Reading the interface between a nanobody and a bacterial 2Fe-2S protein

The target, a bacterial 2Fe-2S iron-sulfur cluster binding domain-containing protein: MPKLTIYNPRGELEAEGEVESGTNLLQASVKLGAKHGSACGGVCSCSTCHCWVKKGFDSLSEQEDNEADILDRAFDVKPISRLGCQAEISNEDVVYQITEESERTWYDEHPKERHEAEAKGLWPPKK

The starting binder, a nanobody: QVQLQESGGGLVQAGGSLRLTCALSERTDNLVAMGWFRQPPGKEREFVASLIWKRGRTHYTDSVKGRFTISRDNAENTLYLQMNSLKTEDTAVYYCAAHFDDPSYDGIKEDYWGQGTQVTVSS

Co-folded model of the target and the binder:
């Protein structure tokens, strides 16, 4: 089974583990417990699951026109950008980084966890 | 060692065209994507366009769609940005960037960047 490694927006390791081929990055992030948000729930109607693929980019499923159209509207787009809900893991290891917008979206969707992080001074990040 | 060199910038009147070139000093099988960014005066660097190297898929920021075309010459390790119908708001330093898969990854790798080429669009 391929290994998935997930970094948060600050470059810190957030989660890692083996995942089944055919799993998309957003689904895998939920299984591994990463803070990878998606306002649309992974149906390719928003750009908030935007992530940067650091290793294994060419091994992920091909980007289709609908993903490309929505991705062009994402914040902080890079040449290695994908929408996590559309990028499916095949047979190679993958490393990706969650964007700041996606992490913020995750906390917006998880207000209990956001409150706990704020009380500890861990959220929002300074800058 | 990988180096990127931009060229083709200059002064042009609004409505005119320029073609930017980015020469990549070496290519390995692990080149994933290349792109163009720009830094307007007094503003942060912003995304312009990208190209996924193997599959050729392109992306553009909304403000340049239909006016700019990113392309490559695979044999020459060269990335291009054809800029048509230029506007004064296109004035910026344009940077080329490249991303490679790094099998010795020990953290978050930064992209490789060129030195930049100035584009000035006069009214």
């Amino acid at each position: 089974m391929p290994k998935l490694t997930i970094y948060n927006p600050r470059g810190e390791l957030e989660a890692e583990g083996e995942v089944e081929s055919g799993t998309n990055l957003l689904q895998a992030s939920v299984k591994l417990g990463a803070k990878h948000g998606s306002a649309c729930g992974g149906v390719c109607s928003c750009s908030t699951c935007h992530c940067w693929v650091k290793k294994g980019f060419d091994s992920l499923s091909e980007q289709e026109d609908n993903e490309a159209d929505i991705l062009d509207r994402a914040f902080d787009v890079k040449p290695i950008s994908r929408l996590g809900c559309q990028a499916e893991i095949s047979n190679e290891d993958v490393v990706y980084q969650i964007t700041e917008e996606s992490e913020r979206t995750w906390y917006d969707e998880h207000p209990k966890e956001r409150h706990e992080a704020e009380a500890k001074g861990l959220w929002p990040p300074k800058k | 060692q990988v180096q990127l060199q931009e060229s083709g910038g200059g002064l042009v009147q609004a409505g005119g065209s320029l073609r930017l070139t980015c020469a990549l000093s070496e290519r390995t099988d692990n080149l994933v994507a290349m792109g163009w960014f720009r830094q307007p005066p007094g503003k942060e660097r912003e995304f312009v366009a990208s190209l996924i190297w193997k599959r050729g898929r392109t992306h553009y920021t909304d403000s340049v769609k239909g006016r700019f075309t990113i392309s490559r010459d695979n044999a020459e390790n060269t990335l291009y940005l054809q800029m048509n119908s230029l506007k004064t708001e296109d004035t910026a330093v344009y940077y080329c960037a490249a991303h490679f898969d790094d099998p010795s990854y020990d953290g978050i790798k930064e992209d490789y960047w060129g030195q930049g080429t100035q584009v000035t669009v006069s009214s």

The target site combines a lysine pair (K54, K55), an aromatic side chain (F57), an acidic stretch (D58, E62, D65, D72) and a largely nonpolar loop (V77, K78, P79, I80). Residues are numbered sequentially along each chain, not by an antibody scheme, and all edits are to the binder. Every structure and effect on binding described here comes from computation rather than experiment.

1. Problem: In the binder's CDR2, R57 forms a salt bridge with target D65, hydrogen-bonds to the Q63 backbone and rests against Q63 and A68. In CDR3, Y105 lies against target K54 and V95. Does R57N+Y105W improve binding over the starting design? Solution: No, predicted binding declines sharply, and the complex cannot be modelled reliably. Asparagine's lack of arginine's charge and reach is a likely cause, though the bulky tryptophan may contribute.

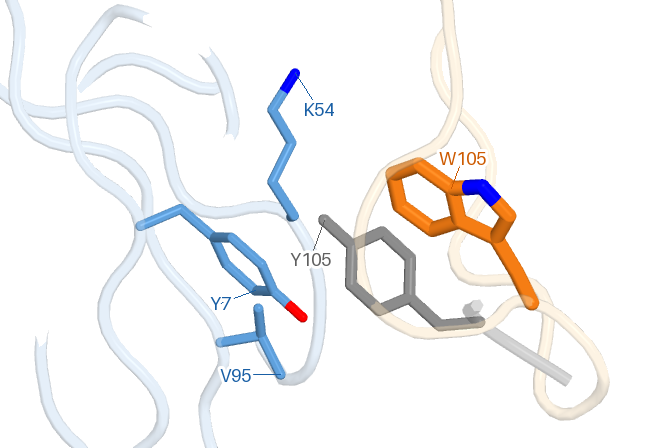
Y105W overlaid on the earlier pose, with the old side chain gray, the new one orange and target Y7, K54 and V95 blue. Throughout, dashed lines are the polar contacts of just the one model drawn; some don't hold up in repeat predictions, and the text doesn't count them.

2. Problem: Binder V32, in CDR1, touches target F57, binder R55, in CDR2, pairs with target E62, and binder Y105 meets target K54 and V95. Would swapping in V32M+R55K+Y105K be an upgrade? Solution: No, a large predicted downgrade. No dependable binding pose emerges. A lysine near target K54 could be repelled, but the edits cannot be judged separately.

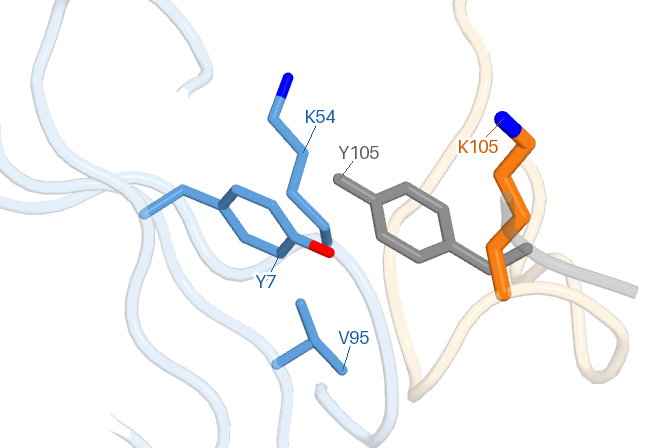
Y105K overlaid on the earlier pose beside target Y7, K54 and V95.

3. Problem: Binder A33, in CDR1, rests on target P79, while CDR3 residues Y105 and I108 together cover target Y7, G11, K54, V95 and Q97. Is A33G+Y105I+I108K a gain, loss or wash? Solution: A predicted wash, so the starting design stays. G33 only grazes target P79, and I105 and K108 make no lasting contact. New contacts may compensate: binder V32 meets target I80, binder E110 meets target K54, and the binder's Y60 backbone hydrogen-bonds to target D72.

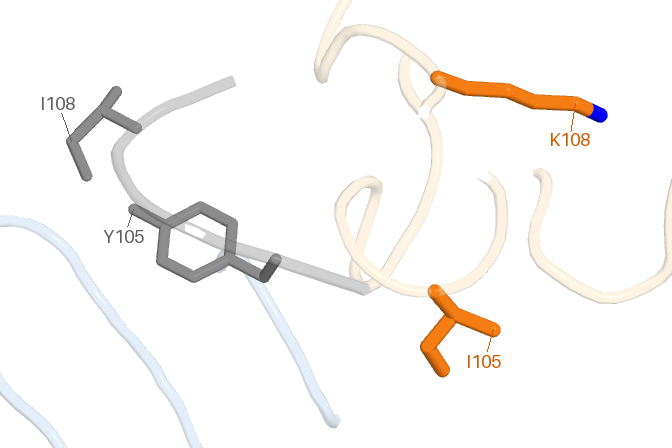
Y105I+I108K, with the old binder overlaid on the new pose.

4. Problem: In CDR3, G107 brushes target Y7, D111 brushes target K78, and I108 sits against target Y7, G11, K54 and Q97. What does G107H+I108L+D111L do to the interaction? Solution: It tightens the modelled interaction, and these edits carry forward. H107 and L108 make only glancing contact and Y105 leaves target V95, but L111 settles onto target P79. Binder E110 now forms a salt bridge with target K54 and touches K78. A nonpolar side chain probably suits the proline ring better than aspartate does.

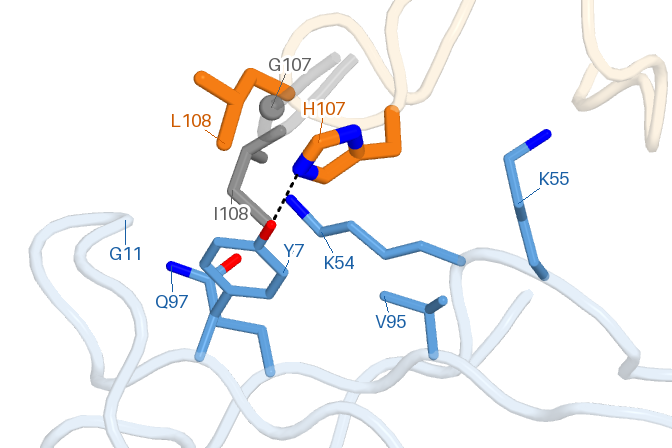
G107H+I108L with target Y7, G11, K54, K55, V95 and Q97.

5. Problem: Binder I52, in CDR2, leans on target F57, and binder H107 skims target K54 and K55. Is there any benefit from I52A+H107E? Solution: Yes, a predicted benefit, and both edits are kept. A52 still touches target F57, E107 hydrogen-bonds to target Y7, and framework F47 gains contact with target K78. Glutamate plausibly suits a spot beside a tyrosine hydroxyl and lysines, although the alanine may share the credit.

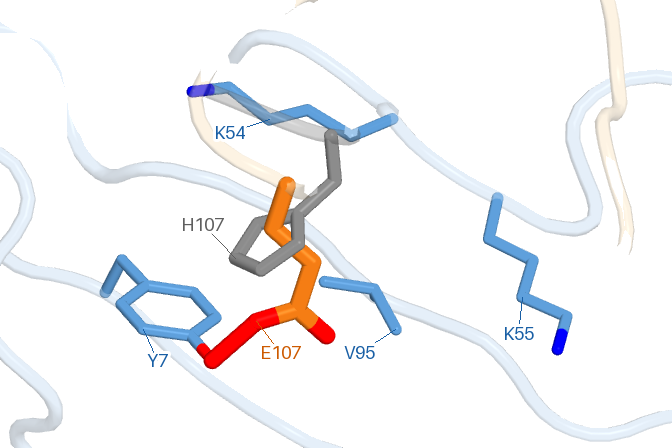
H107E among target Y7, K54, K55 and V95.

6. Problem: Binder G35, in CDR1, scarcely reaches target P79, while binder R57 engages target Q63, D65 and A68. Does G35V+R57S improve on the best design so far? Solution: No, computed binding falls steeply, leaving no trustworthy pose. Serine cannot replace the salt bridge, and valine may crowd a space that glycine left open.

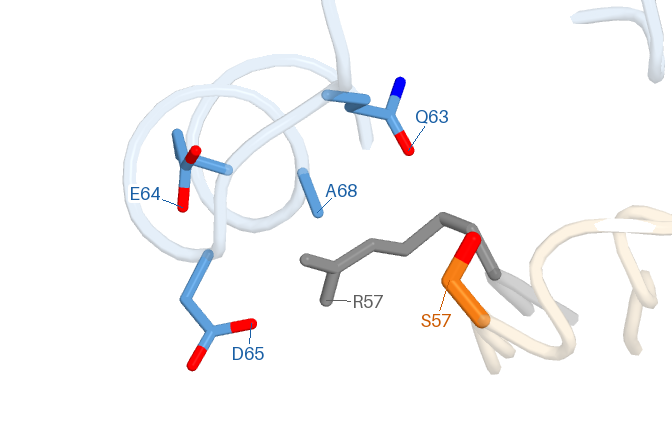
R57S beside target Q63, E64, D65 and A68.

7. Problem: In CDR1, L31 grazes target D58 and V32 rests on target F57. Suppose L31Y+V32A goes in: is that an upgrade? Solution: No, a predicted downgrade. Both positions keep their contacts, and binder A33 and D101 even add interactions with target F57. Alanine may cover the ring less well, but the contacts do not explain the decline.

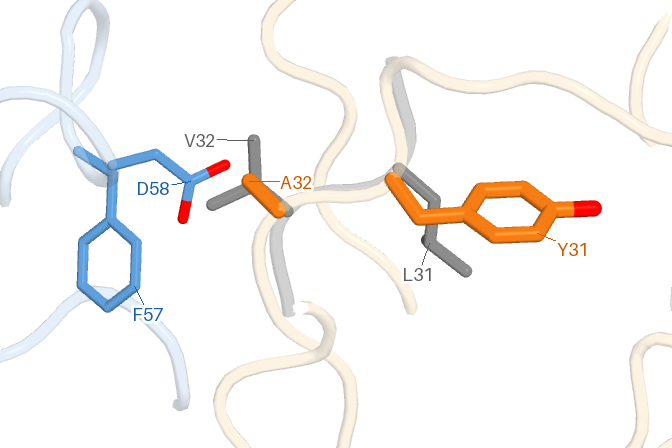
L31Y+V32A near target F57 and D58.

8. Problem: Binder L31 lightly touches target D58, and D101, in CDR3, lies against target K55. Gain, loss or wash for L31E+D101S? Solution: A large predicted loss. E31 hydrogen-bonds to the backbone of target G56, F57 and D58 but brings its negative charge close to D58. S101 only skims the target's lysine pair, and binder V32, F47 and R57 lose their packing against target F57, K78 and A68, respectively. Repulsion and lost packing probably outweigh the new hydrogen bonds.

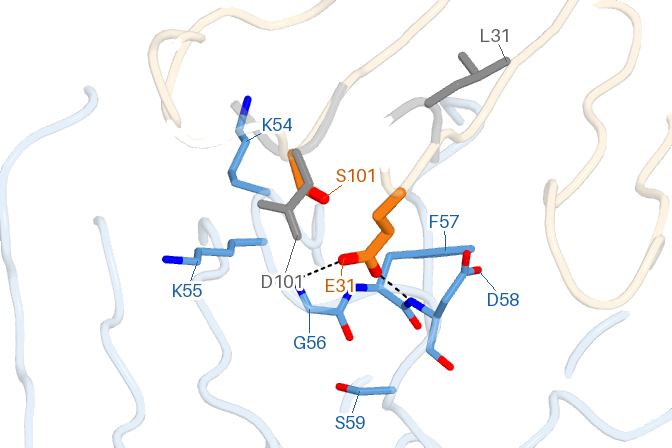
L31E+D101S along target K54 through S59, with the old binder overlaid on the new pose.

9. Problem: The binder's own K54, in CDR2, forms a salt bridge with target D58, and its D101 touches target K55. What does K54R+D101Y do to the interaction? Solution: It greatly loosens the modelled interaction. R54 trades the salt bridge for a hydrogen bond to the backbone of target D58, and Y101 still touches target K55. Binder E110 loses packing against target K54 and K78, and binder F47 also leaves K78. Poorer charge pairing is a plausible cause.

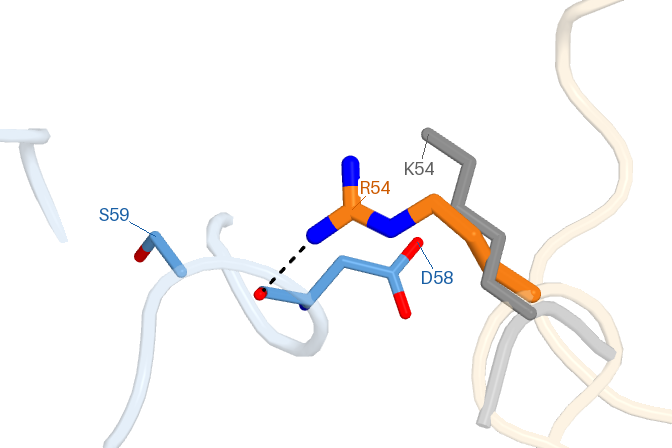
Binder edit K54R next to target D58 and S59.

10. Problem: Binder R57 spans target Q63, D65 and A68, and binder D101 meets target K55. Does R57S+D101L bring any benefit? Solution: None, it is a severe predicted liability. The binder cannot be placed with confidence, perhaps because each edit removes a charge that faces an opposite one on the target.

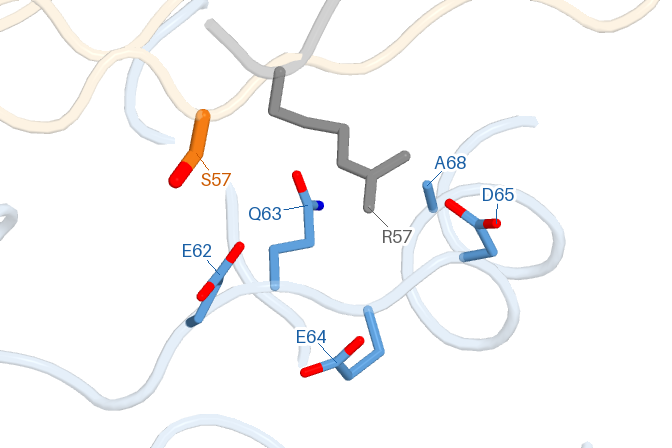
R57S with target E62 through D65 and A68.

11. Problem: Binder Y105 now has no consistent target contact, and binder L111 rests on target P79. Does Y105T+L111F bind better than the best design so far? Solution: Yes, predicted binding improves, and both edits carry forward. F111 spreads across target K78, P79 and I80, and the T105 backbone hydrogen-bonds to target K55. Binder F47 adds target P79 and binder E107 adds target K55 and V95, though binder H59 loses packing against target D72. The broad ring probably fits the target loop better, while threonine may let CDR3 settle closer.

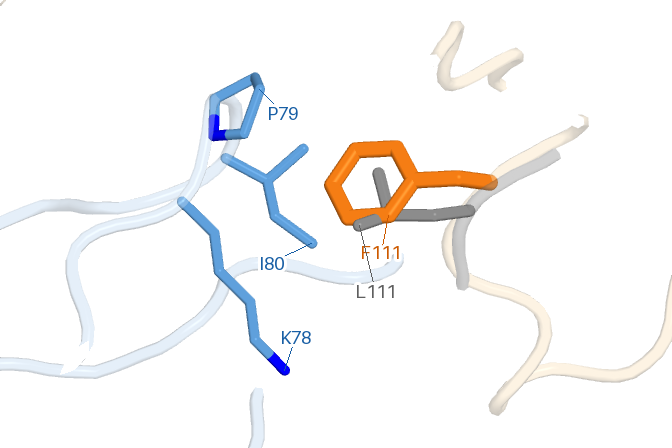
L111F beside target K78, P79 and I80.

12. Problem: Binder V32 touches target F57, and the binder's T105 backbone bonds to target K55. Would V32I+T105Y be an upgrade? Solution: No, a computed downgrade. I32 stays on target F57, but Y105 finds no stable partner, and the salt bridge from binder K54 to target D58 disappears. These polar losses probably account for the drop.

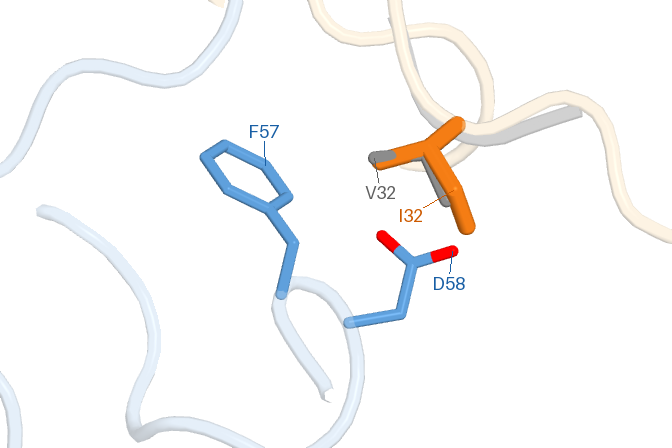
V32I near target F57 and D58.

13. Problem: In CDR3, D101 touches target K55 and hydrogen-bonds to the G56 backbone, T105 bonds to target K55, and L108 now lies against target Y7 and G11. Is D101G+T105Y+L108P a gain, loss or wash? Solution: A heavy predicted loss. None of the new residues holds a contact, and binder E107 lets go of target Y7, K55 and V95. Flexible glycine and rigid proline may reshape the whole loop.

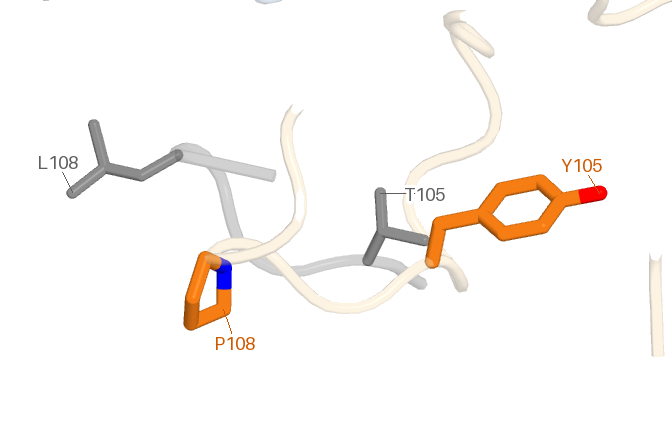
T105Y+L108P, with the old binder overlaid on the new pose.

14. Problem: Binder D101 engages target K55 and G56, while binder E107 hydrogen-bonds to target Y7 and touches K55 and V95. What does D101T+E107D do to the interaction? Solution: It is predicted to loosen it greatly, and no reliable pose remains. Threonine removes a negative charge and the shorter aspartate may not reach the tyrosine, so either could be responsible.

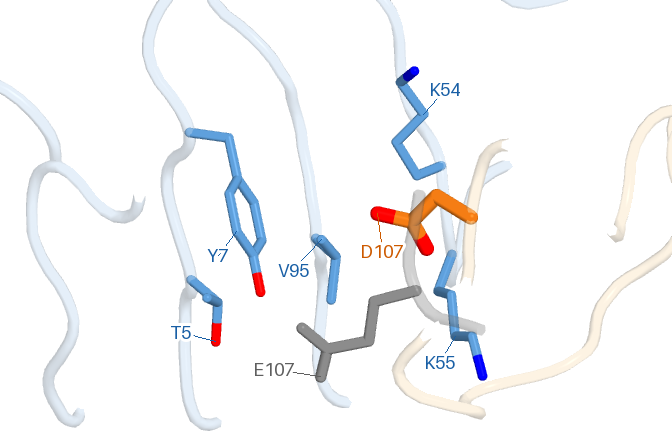
E107D overlaid on the earlier pose near target T5, Y7, K54, K55 and V95.

15. Problem: Binder L31 just reaches target D58, and binder R57 contacts target Q63, D65 and A68. Any benefit from L31Y+R57I? Solution: None, it is a major predicted liability, with the binder's placement left uncertain. Isoleucine offers neither arginine's salt bridge nor its side-chain hydrogen bond, which probably matters, though L31Y may also cost something.

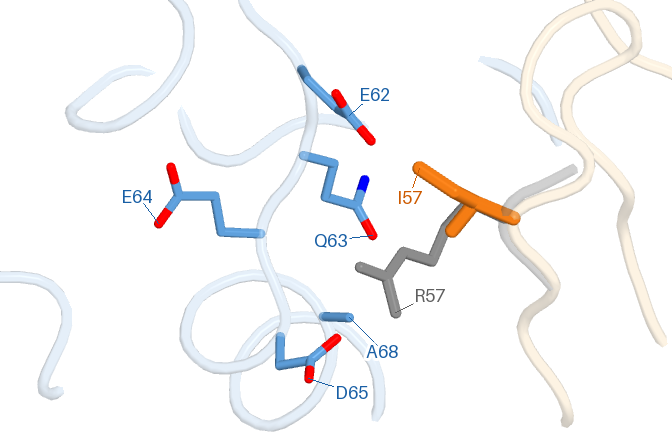
R57I overlaid on the earlier pose beside target E62 through D65 and A68.

16. Problem: Binder A33 sits on target P79, and binder F111 covers target K78, P79 and I80. Does A33T+F111H improve on the best design so far? Solution: No, predicted binding declines. T33 keeps target P79 and adds F57, but H111 retains only P79. The smaller, more polar ring likely covers the target loop less well, and threonine's share is unclear.

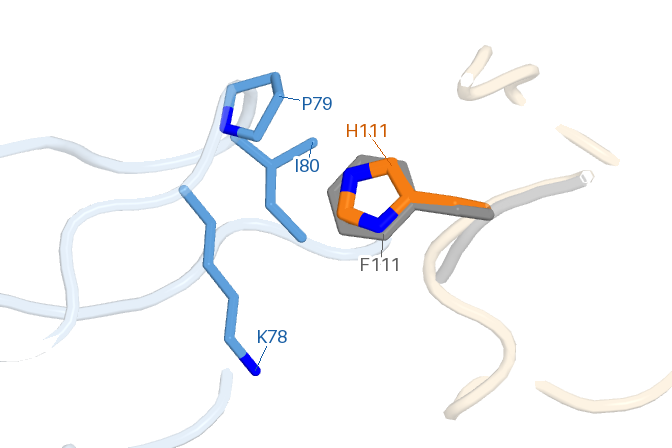
F111H beside target K78, P79 and I80.

The best design overall comes from trial 11, carries I52A+Y105T+G107E+I108L+D111F and is predicted to bind far better than the start: QVQLQESGGGLVQAGGSLRLTCALSERTDNLVAMGWFRQPPGKEREFVASLAWKRGRTHYTDSVKGRFTISRDNAENTLYLQMNSLKTEDTAVYYCAAHFDDPSTDELKEFYWGQGTQVTVSS

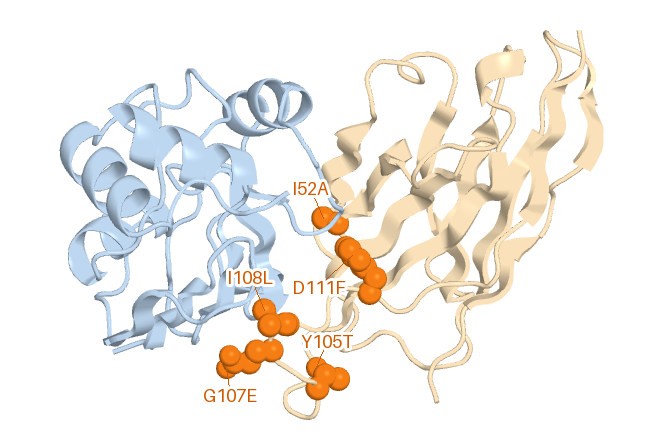
The whole final complex, with the target pale blue, the binder pale orange and side chains that differ from the start as orange spheres.

Against this target, the predictions favor matched charges around a nonpolar center. On the acidic side, binder K54, R57 and K65 pair with target D58, D65 and D72, supported by hydrogen bonds from binder R55 and H59. Facing the target's K54, K55 and K78, they favor an acidic CDR3 with D101, E107 and E110, alongside H99 and T105 for hydrogen bonds involving the backbone. Around target P79, they favor binder A33, F37, F47 and S50, joined by a large hydrophobic residue at 111, ideally phenylalanine among those tried. Valine remains the preferred residue at binder 32, against target F57.

The predictions most consistently disfavor replacing binder R57 or D101: every variant that does so fares far worse, although each also carries another edit. With the same caveat, they argue against an acid at binder 31 beside target D58, a shorter acid at 107, proline at 108 and a polar residue at 111.